# Fitting a minibinder to a BrnT family toxin

How can a small protein grip a surface that is both greasy and charged? This site, on a BrnT family toxin from an Omnitrophica bacterium, mixes aliphatic and aromatic side chains with arginines, lysines and histidines. A binder must cover the nonpolar parts without stranding polar groups away from water or a partner.

Target sequence: MRIKGFDWNRWNIEHIDRHSVTPQEVEEACYNQPISRKTKNGLYIVYGQTDAGRYLFIVVRYNPQGIVYVITARIMTKKEQIYYHKRR

Starting binder, a 90-residue minibinder: HEEEFEDEEEDEDEDELAALAQALIPAIMEFAAAVRQGEEGEEAFREFLEGIVSFIVEFLREFYEHFSPSQRRLAKEAIEIIERFARRAQ

Folding the sequences together gives this model.
Amino acid sequence: MRIKGFDWNRWNIEHIDRHSVTPQEVEEACYNQPISRKTKNGLYIVYGQTDAGRYLFIVVRYNPQGIVYVITARIMTKKEQIYYHKRR
Amino acid sequence: HEEEFEDEEEDEDEDELAALAQALIPAIMEFAAAVRQGEEGEEAFREFLEGIVSFIVEFLREFYEHFSPSQRRLAKEAIEIIERFARRAQ
Repeated sequence: MRIKGFDWNRWNIEHIDRHSVTPQEVEEACYNQPISRKTKNGLYIVYGQTDAGRYLFIVVRYNPQGIVYVITARIMTKKEQIYYHKRR
Repeated sequence: HEEEFEDEEEDEDEDELAALAQALIPAIMEFAAAVRQGEEGEEAFREFLEGIVSFIVEFLREFYEHFSPSQRRLAKEAIEIIERFARRAQ
């Protein structure tokens, strides 16, 4: 997956804000040693860390032009952090 | 310019799929609640639906058997909400 940009709107900004995650943190996590996984249904899961070291679990819809729509983002569970460290 | 990484594997992990499904349900319910609060919310929700509704519905249905009874109820409600709004958006 190659990310050229993010499709932010009021909806996805407000949704991730409820998880105490900002758009900037999502973008940082997508840059800082991310692991991306494509699902059968065309959604991508992105595991990454913010500049401050927060572990984010991010779900995006990716298009071939490289623009991602962030569907949700939250802090990784402990199990997910173990997976991330093992794979990064 | 952001760094790009290739996907590690094509096969899906059941634990990963469970996490994905569980993350999507609250997002959909929050979107639906916000739509009920105003017209501006309905427009943004319509854009959300056009981009992702088929992926979410298929995913929740495919992973349904891995949910607890309470999660199954929530997933069923989320699917009904999505399909209802998808019909209105057409």

All structures here are computed, as is every judgment that binding rises, falls or holds steady. Each round makes replacements in the running best binder, initially the starting design.

## Round 1: L20W/V35Y

Is L20W/V35Y predicted to weaken or strengthen binding?

Result: Predicted binding weakens greatly, with no reliable placement of the binder. Its Leu20, in the first helix, originally rests against target Thr39, Ile45 and Val59, while its Val35 has no steady contact. Tryptophan may be too bulky here, though tyrosine could also be responsible.

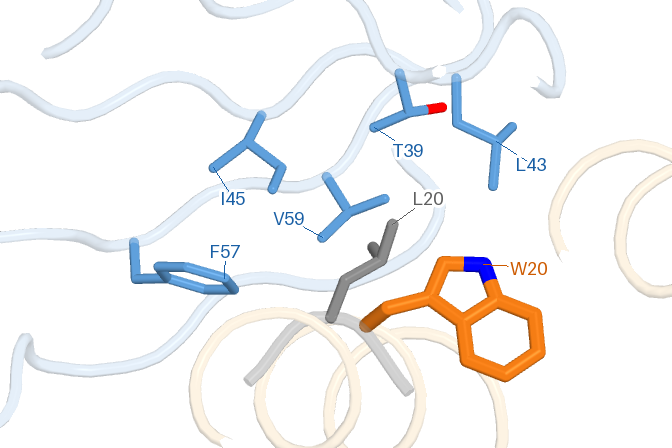
L20W laid onto the earlier pose near target Thr39, Ile45 and Val59, with the old side chain gray, the new orange and target residues blue. The close-ups each come from a single predicted structure, whose polar contacts are dashed; the discussion ignores those that don't recur across predictions.

## Round 2: E30Q/I52F

Would you expect E30Q/I52F to loosen the binder's hold?

Result: Yes, the predicted hold is far looser, and no dependable pose emerges. Glutamine cannot keep binder Glu30's salt bridge to target Arg18, and phenylalanine enlarges loop residue Ile52, which lies against target Arg61. Either could be costly.

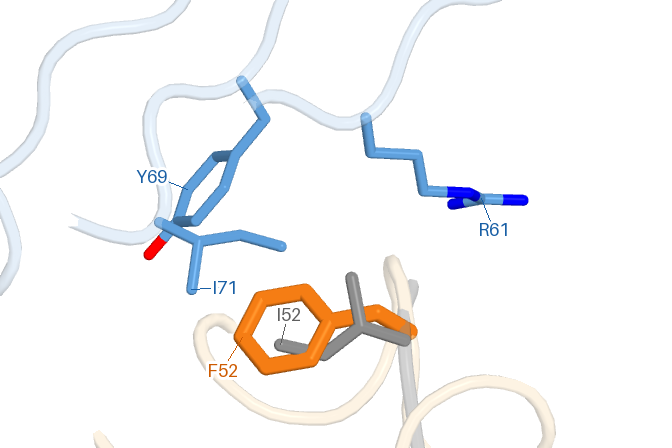
I52F with target Arg61, Tyr69 and Ile71.

## Round 3: L24M/A34I

Should L24M/A34I bind worse than the running best?

Result: Yes, it is expected to bind far worse, and its position is uncertain. Binder Leu24 only grazes target Leu43, Val59 and Ile71, while binder Ala34 sits against target Trp11. A branched isoleucine might crowd that ring, but the replacements cannot be separated.

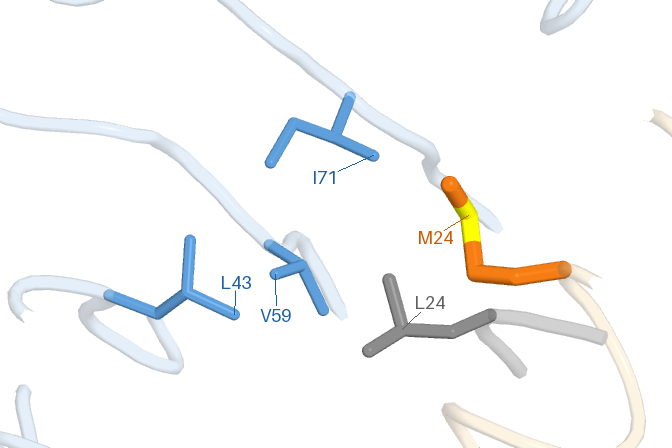
L24M with target Leu43, Val59 and Ile71.

## Round 4: L20N/E40A

Does L20N/E40A weaken or strengthen modelled binding?

Result: It sharply weakens modelled binding, leaving no trustworthy pose. Asparagine brings a polar amide to Leu20's largely nonpolar patch, and alanine removes the charge pairing binder Glu40 with target Arg10. Both are plausible losses.

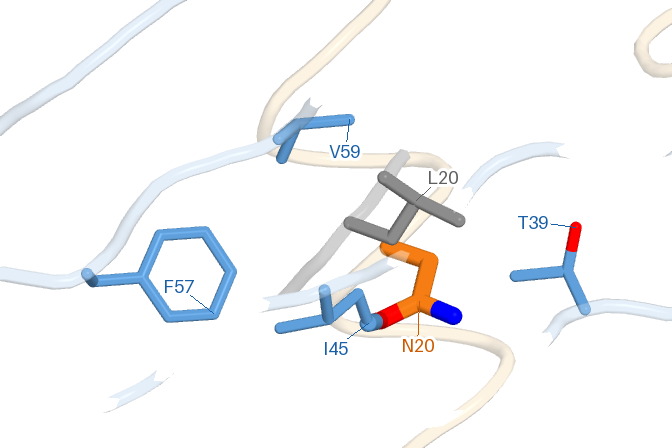
L20N with target Thr39, Ile45, Phe57 and Val59.

## Round 5: E2D/D11E

Would you expect E2D/D11E to loosen the hold?

Result: No, the predicted hold is about unchanged. Both replacements preserve charge, and neither position steadily touches the target before or after. The starting design remains the running best.

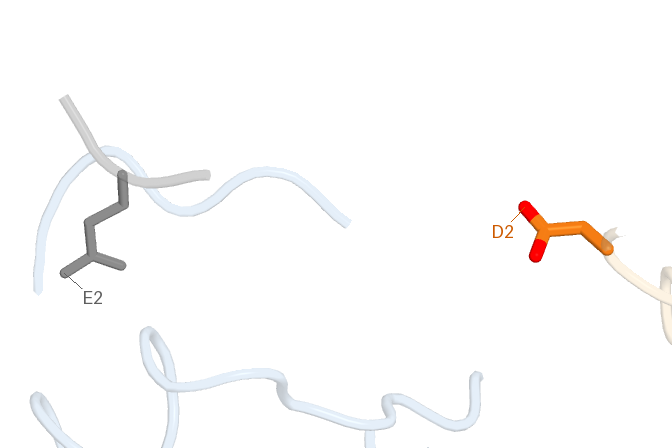
E2D, with the old binder laid onto the new pose and no target residue close enough to draw.

## Round 6: P26D/F55Q

Should the P26D/F55Q variant bind worse than the running best?

Result: No, it should bind better by prediction, and both replacements carry forward. Binder Pro26 merely brushes target His15, and aspartate makes no steady contact. In the third helix, Phe55 lies against target Asn41 and Leu43; glutamine meets Leu43 and Arg61, perhaps better suiting this partly polar edge.

The pose shifts: binder Glu30 gains a hydrogen bond to target His19 and binder Phe48 reaches target Trp11, while some first-helix packing is lost. Neither replacement earns sole credit.

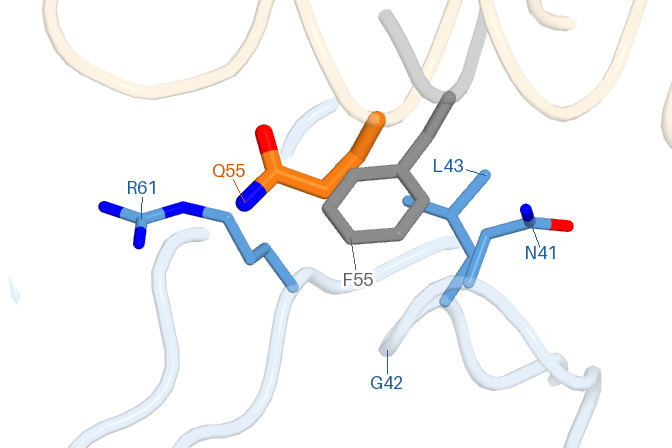
F55Q with target Asn41, Leu43 and Arg61.

## Round 7: E16Q/E47L

Is E16Q/E47L predicted to weaken or strengthen binding?

Result: It strengthens predicted binding, and both replacements stay. Binder Glu16 has a salt bridge to target Arg37 and a hydrogen bond to target Tyr47; glutamine instead hydrogen-bonds to target Arg37 and Tyr83. In the second helix, Glu47 hardly reaches target Asn9, whereas leucine nestles against target Asn9 and Trp11, with backbone hydrogen bonds to Asn9 and Tyr69. A neutral amide may be easier to bury, and leucine suits an aromatic neighbour, but their shares are unknown.

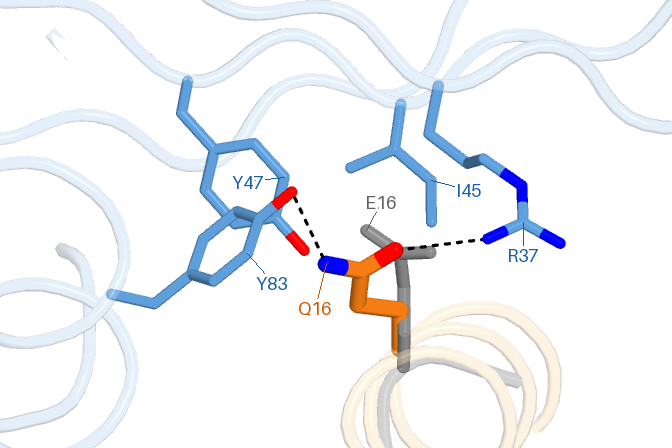
E16Q with target Arg37, Ile45, Tyr47 and Tyr83.

## Round 8: D13S/F48M

Would you expect D13S/F48M to loosen the hold?

Result: Yes, the modelled hold loosens. Serine forfeits binder Asp13's salt bridge to target Arg37. Binder Phe48 touches target Trp11 and Ile71; in a shifted pose, methionine keeps Ile71 and reaches target Tyr69 and Arg61 but leaves Trp11, as does binder Leu47. Lost charge pairing and lost aromatic packing may both matter.

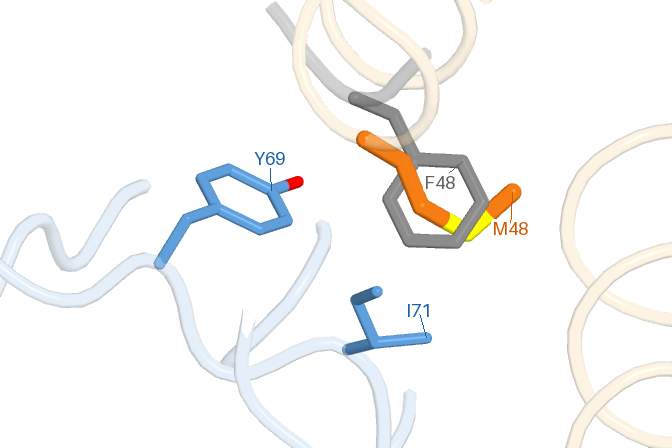
F48M near target Tyr69 and Ile71, with the old binder laid onto the new pose.

## Round 9: A19F/L24F

Should A19F/L24F bind worse than the running best?

Result: Yes, far worse, according to the prediction. Binder Ala19 touches target Phe57, and phenylalanine adds target Thr72 and Arg74. Binder Phe24 adds target Leu43 to leucine's contact with Ile71. Yet the pose moves, and binder Leu20 loses target Ile45. The larger rings seem to displace the helix.

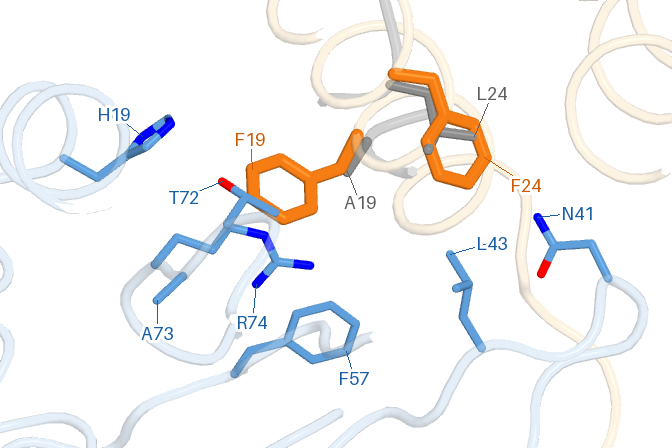
A19F/L24F near target Leu43, Phe57, Thr72 and Arg74, with the old binder laid onto the new pose.

## Round 10: A19Y/I52F

Does A19Y/I52F weaken or strengthen computed binding?

Result: Computed binding weakens greatly. Binder Tyr19 keeps target Phe57 and adds Glu80, while Phe52 keeps target Arg61 but trades Ile71 for Leu43. The pose shifts, and binder Leu47 loses its backbone bond to target Asn9. Added bulk is again a likely culprit, at either position.

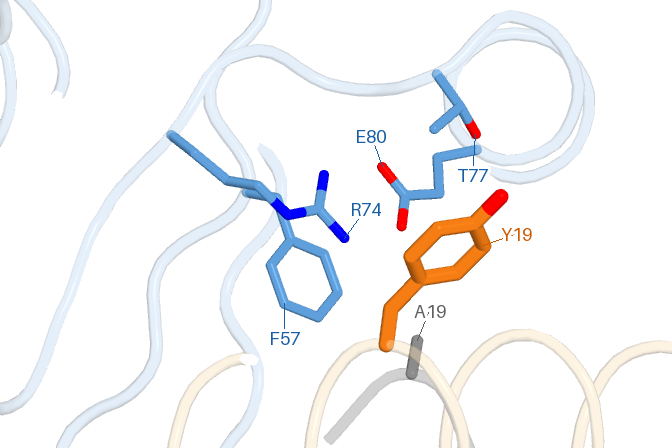
A19Y with target Phe57, Arg74 and Glu80.

## Round 11: D13S/E30D

Would you expect D13S/E30D to loosen the hold?

Result: Yes, it loosens in the prediction. Binder Ser13 again gives up target Arg37. The shorter Asp30 retains target His15 and Arg18 but loses glutamate's hydrogen bond to His19, which binder Asp26 picks up. Binder Leu47 and Phe48 both leave target Trp11, so the cost may extend beyond the replaced positions.

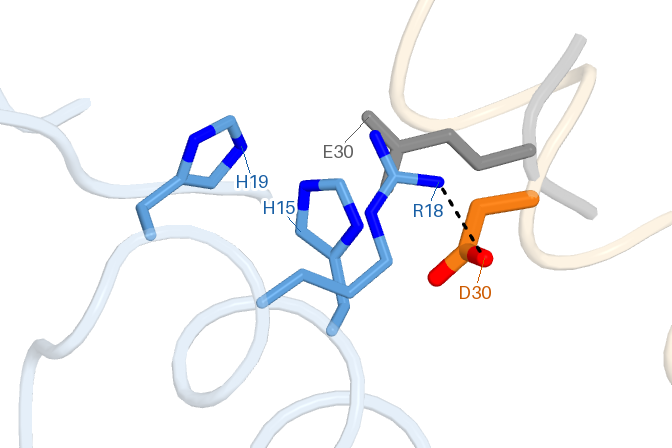
E30D with target His15, Arg18 and His19.

## Round 12: H1N/F48M

Should H1N/F48M bind worse than the running best?

Result: Yes, it is expected to bind worse. Binder position 1 has no steady contact either way. Met48 exchanges target Trp11 and Ile71 for Tyr69, and binder Leu47 also loses Trp11. The echo of round 8 suggests that phenylalanine's ring helps seat the second helix, although methionine is never tested alone.

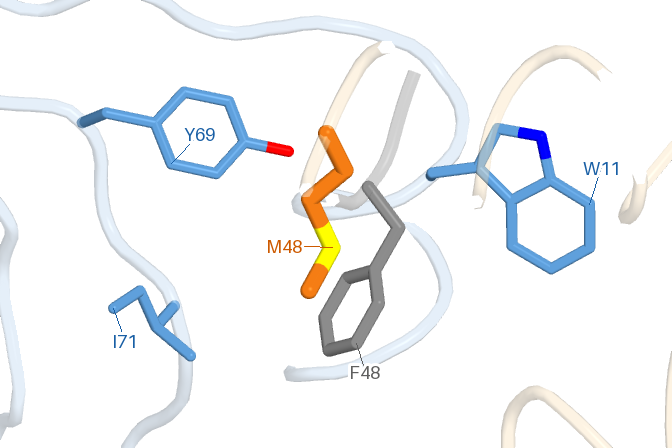
F48M with target Trp11, Tyr69 and Ile71.

## Round 13: E8G

Is E8G predicted to weaken or strengthen binding?

Result: It strengthens predicted binding and joins the running best. Loop residue Glu8 pairs with target Arg87 in the starting design but by now has no steady contact, and glycine has none either. The gains lie elsewhere: binder His1 forms a backbone-to-backbone hydrogen bond with target Ser36, and binder Glu2 engages target Met1 and Lys38. Glycine's flexibility probably lets the binder's N-terminal strand lie alongside the target's strand.

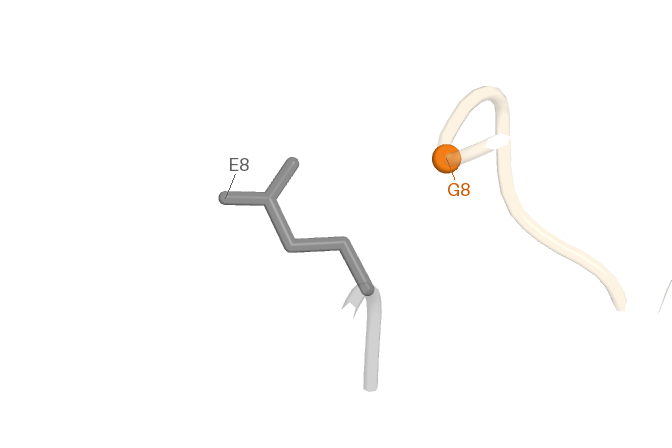
E8G, with the old binder laid onto the new pose and no target residue within drawing range.

## Round 14: A19S/G51R

Would you expect A19S/G51R to loosen the hold?

Result: Yes, the predicted hold is much looser. Binder Ser19 still touches target Phe57. Loop residue Gly51 only skims target Arg61, whereas arginine forms a backbone hydrogen bond to it, a salt bridge to target Asp7 and a contact with target Tyr69. However, binder Gln16 and Glu30 lose hydrogen bonds to target Tyr47 and His15. The loop may need glycine's freedom, or serine may suit Phe57 poorly.

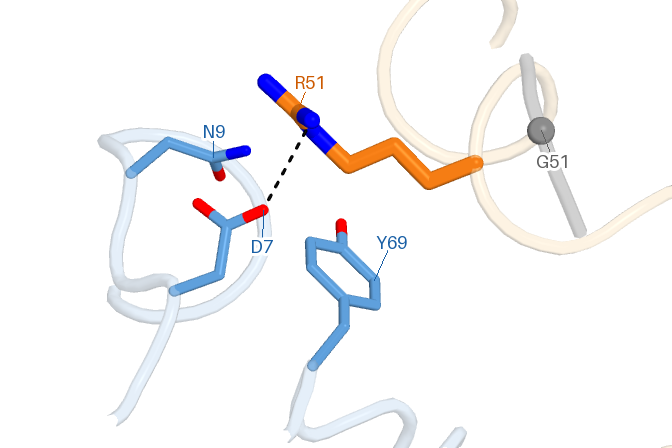
G51R with target Asp7, Asn9 and Tyr69.

## Round 15: E2R/F5D

Should E2R/F5D bind worse than the running best?

Result: Yes, its computed binding is worse. Binder Glu2 forms a salt bridge with target Lys38, and binder Phe5 lies against target Arg37, Lys38 and Ile45. Neither new residue makes steady contact, and the strand's backbone bonds to target Ser36 and Lys38 disappear. Charge reversal and the loss of a nonpolar anchor could each release it.

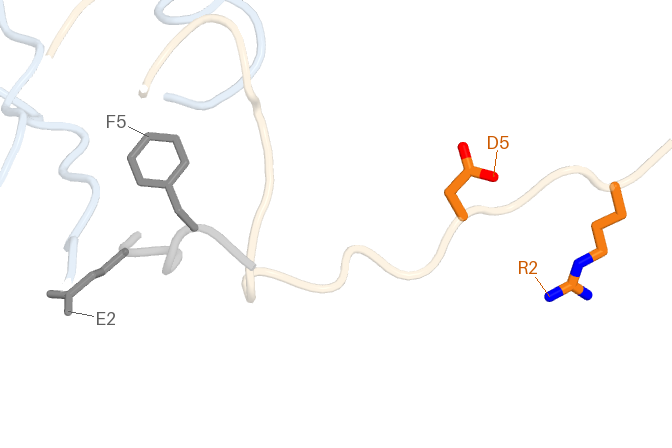
E2R/F5D, with the old binder laid onto the new pose and no target residue near enough to show.

## Round 16: F31H

Does F31H weaken or strengthen modelled binding?

Result: Modelled binding weakens greatly. Binder Phe31, in the first helix, packs against target Trp11; histidine meets target His15 instead. The pose shifts, and even the distant N-terminal strand loses contacts. This lone replacement suggests that Trp11 needs a more hydrophobic partner than histidine.

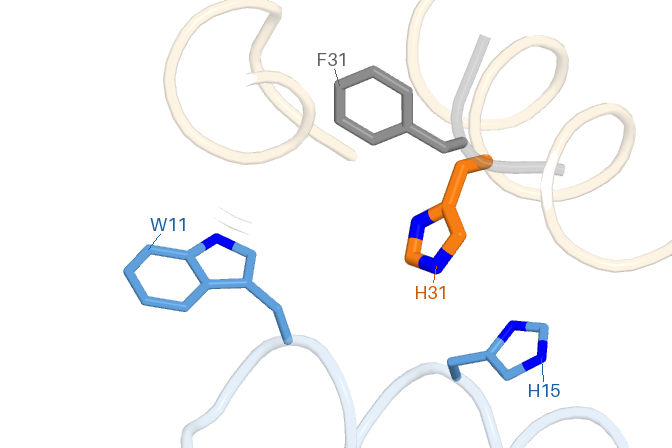
F31H with target Trp11 and His15.

## Round 17: A19S/E30D

Would you expect A19S/E30D to loosen the hold?

Result: Yes, the expected hold is looser. Binder Asp30 touches target His15 but lacks glutamate's hydrogen bonds to His15 and His19, perhaps for want of reach. Binder Ser19 keeps target Phe57, while binder Gln16 loses its bond to target Tyr47, as in the other Ser19 variant.

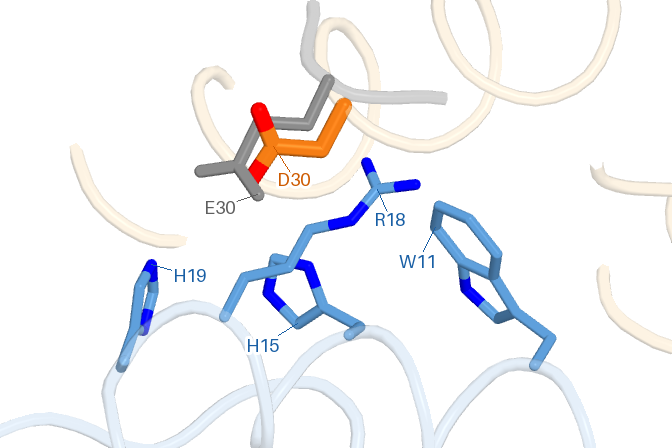
E30D with target Trp11, His15, Arg18 and His19.

## Round 18: F5Y

Should F5Y bind worse than the running best?

Result: Yes, it is predicted to bind worse. Tyrosine keeps none of Phe5's contacts with target Arg37, Lys38 and Ile45, and binder His1 and Glu2 lose contacts too. Since aspartate also disengages here, this spot appears to prefer a wholly nonpolar side chain.

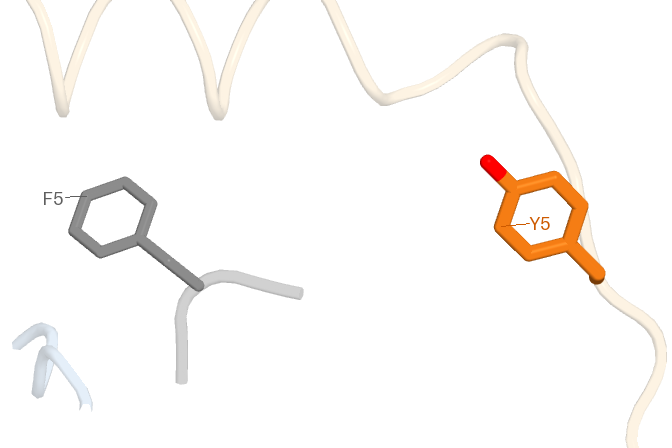
F5Y, with the old binder laid onto the new pose and no target residue close enough to draw.

## Round 19: E9L/F59V

Is E9L/F59V predicted to weaken or strengthen binding?

Result: It weakens predicted binding. Binder Phe59, in the third helix, covers target Thr39 and Leu43; the smaller valine touches only Asn41. Loop position 9 has no steady contact either way, yet the N-terminal strand loses contacts. Thinner packing or an altered loop could be responsible.

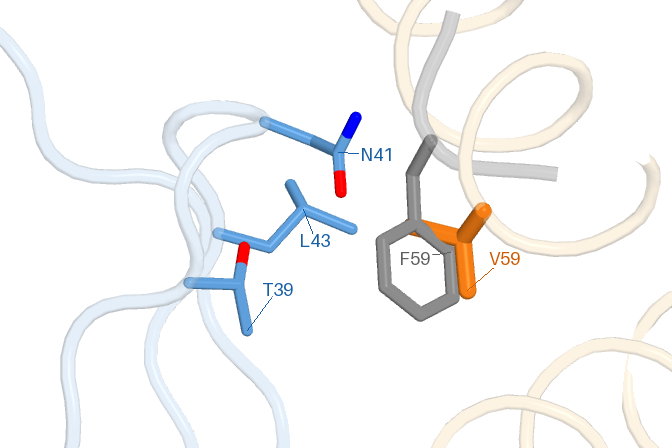
F59V with target Thr39, Asn41 and Leu43.

## What the target asks of a binder

The best design comes from round 13 and carries E8G/E16Q/P26D/E47L/F55Q. Its interface is confidently modelled, and its predicted binding is far better than the starting design's.

Final sequence: HEEEFEDGEEDEDEDQLAALAQALIDAIMEFAAAVRQGEEGEEAFRLFLEGIVSQIVEFLREFYEHFSPSQRRLAKEAIEIIERFARRAQ

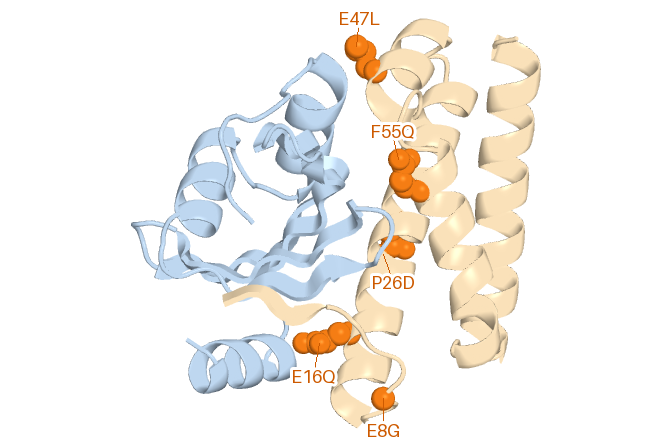
The final complex, with the target pale blue, the binder pale orange and side chains that differ from the start as orange spheres.

The predictions favor nonpolar cover for target Trp11, supplied by binder Phe31, Ala34, Leu47 and Phe48. Over the target's sheet, they favor a small Ala19, aliphatic Leu20, Leu24 and Ile52, and aromatic Phe59. They also favor backbone pairing with target Ser36 and Lys38, supported by binder Glu2, Phe5 and a flexible Gly8.

Among polar contacts, the favored design sets binder Asp13 and Gln16 against target Arg37, the long Glu30 against target His15 and His19, and Glu40 and Glu43 against target Arg10. Binder Gln55 occupies the edge by target Asn41 and Arg61.

The clearest replacements to avoid are histidine at binder position 31 and tyrosine at 5, each tested alone. Paired replacements also caution against large rings at 19, 20, 24 or 52, methionine at 48, and shortening or neutralizing the acids at 13 and 30. Extra contacts at one position can accompany weaker predicted binding when the rest of the interface slips.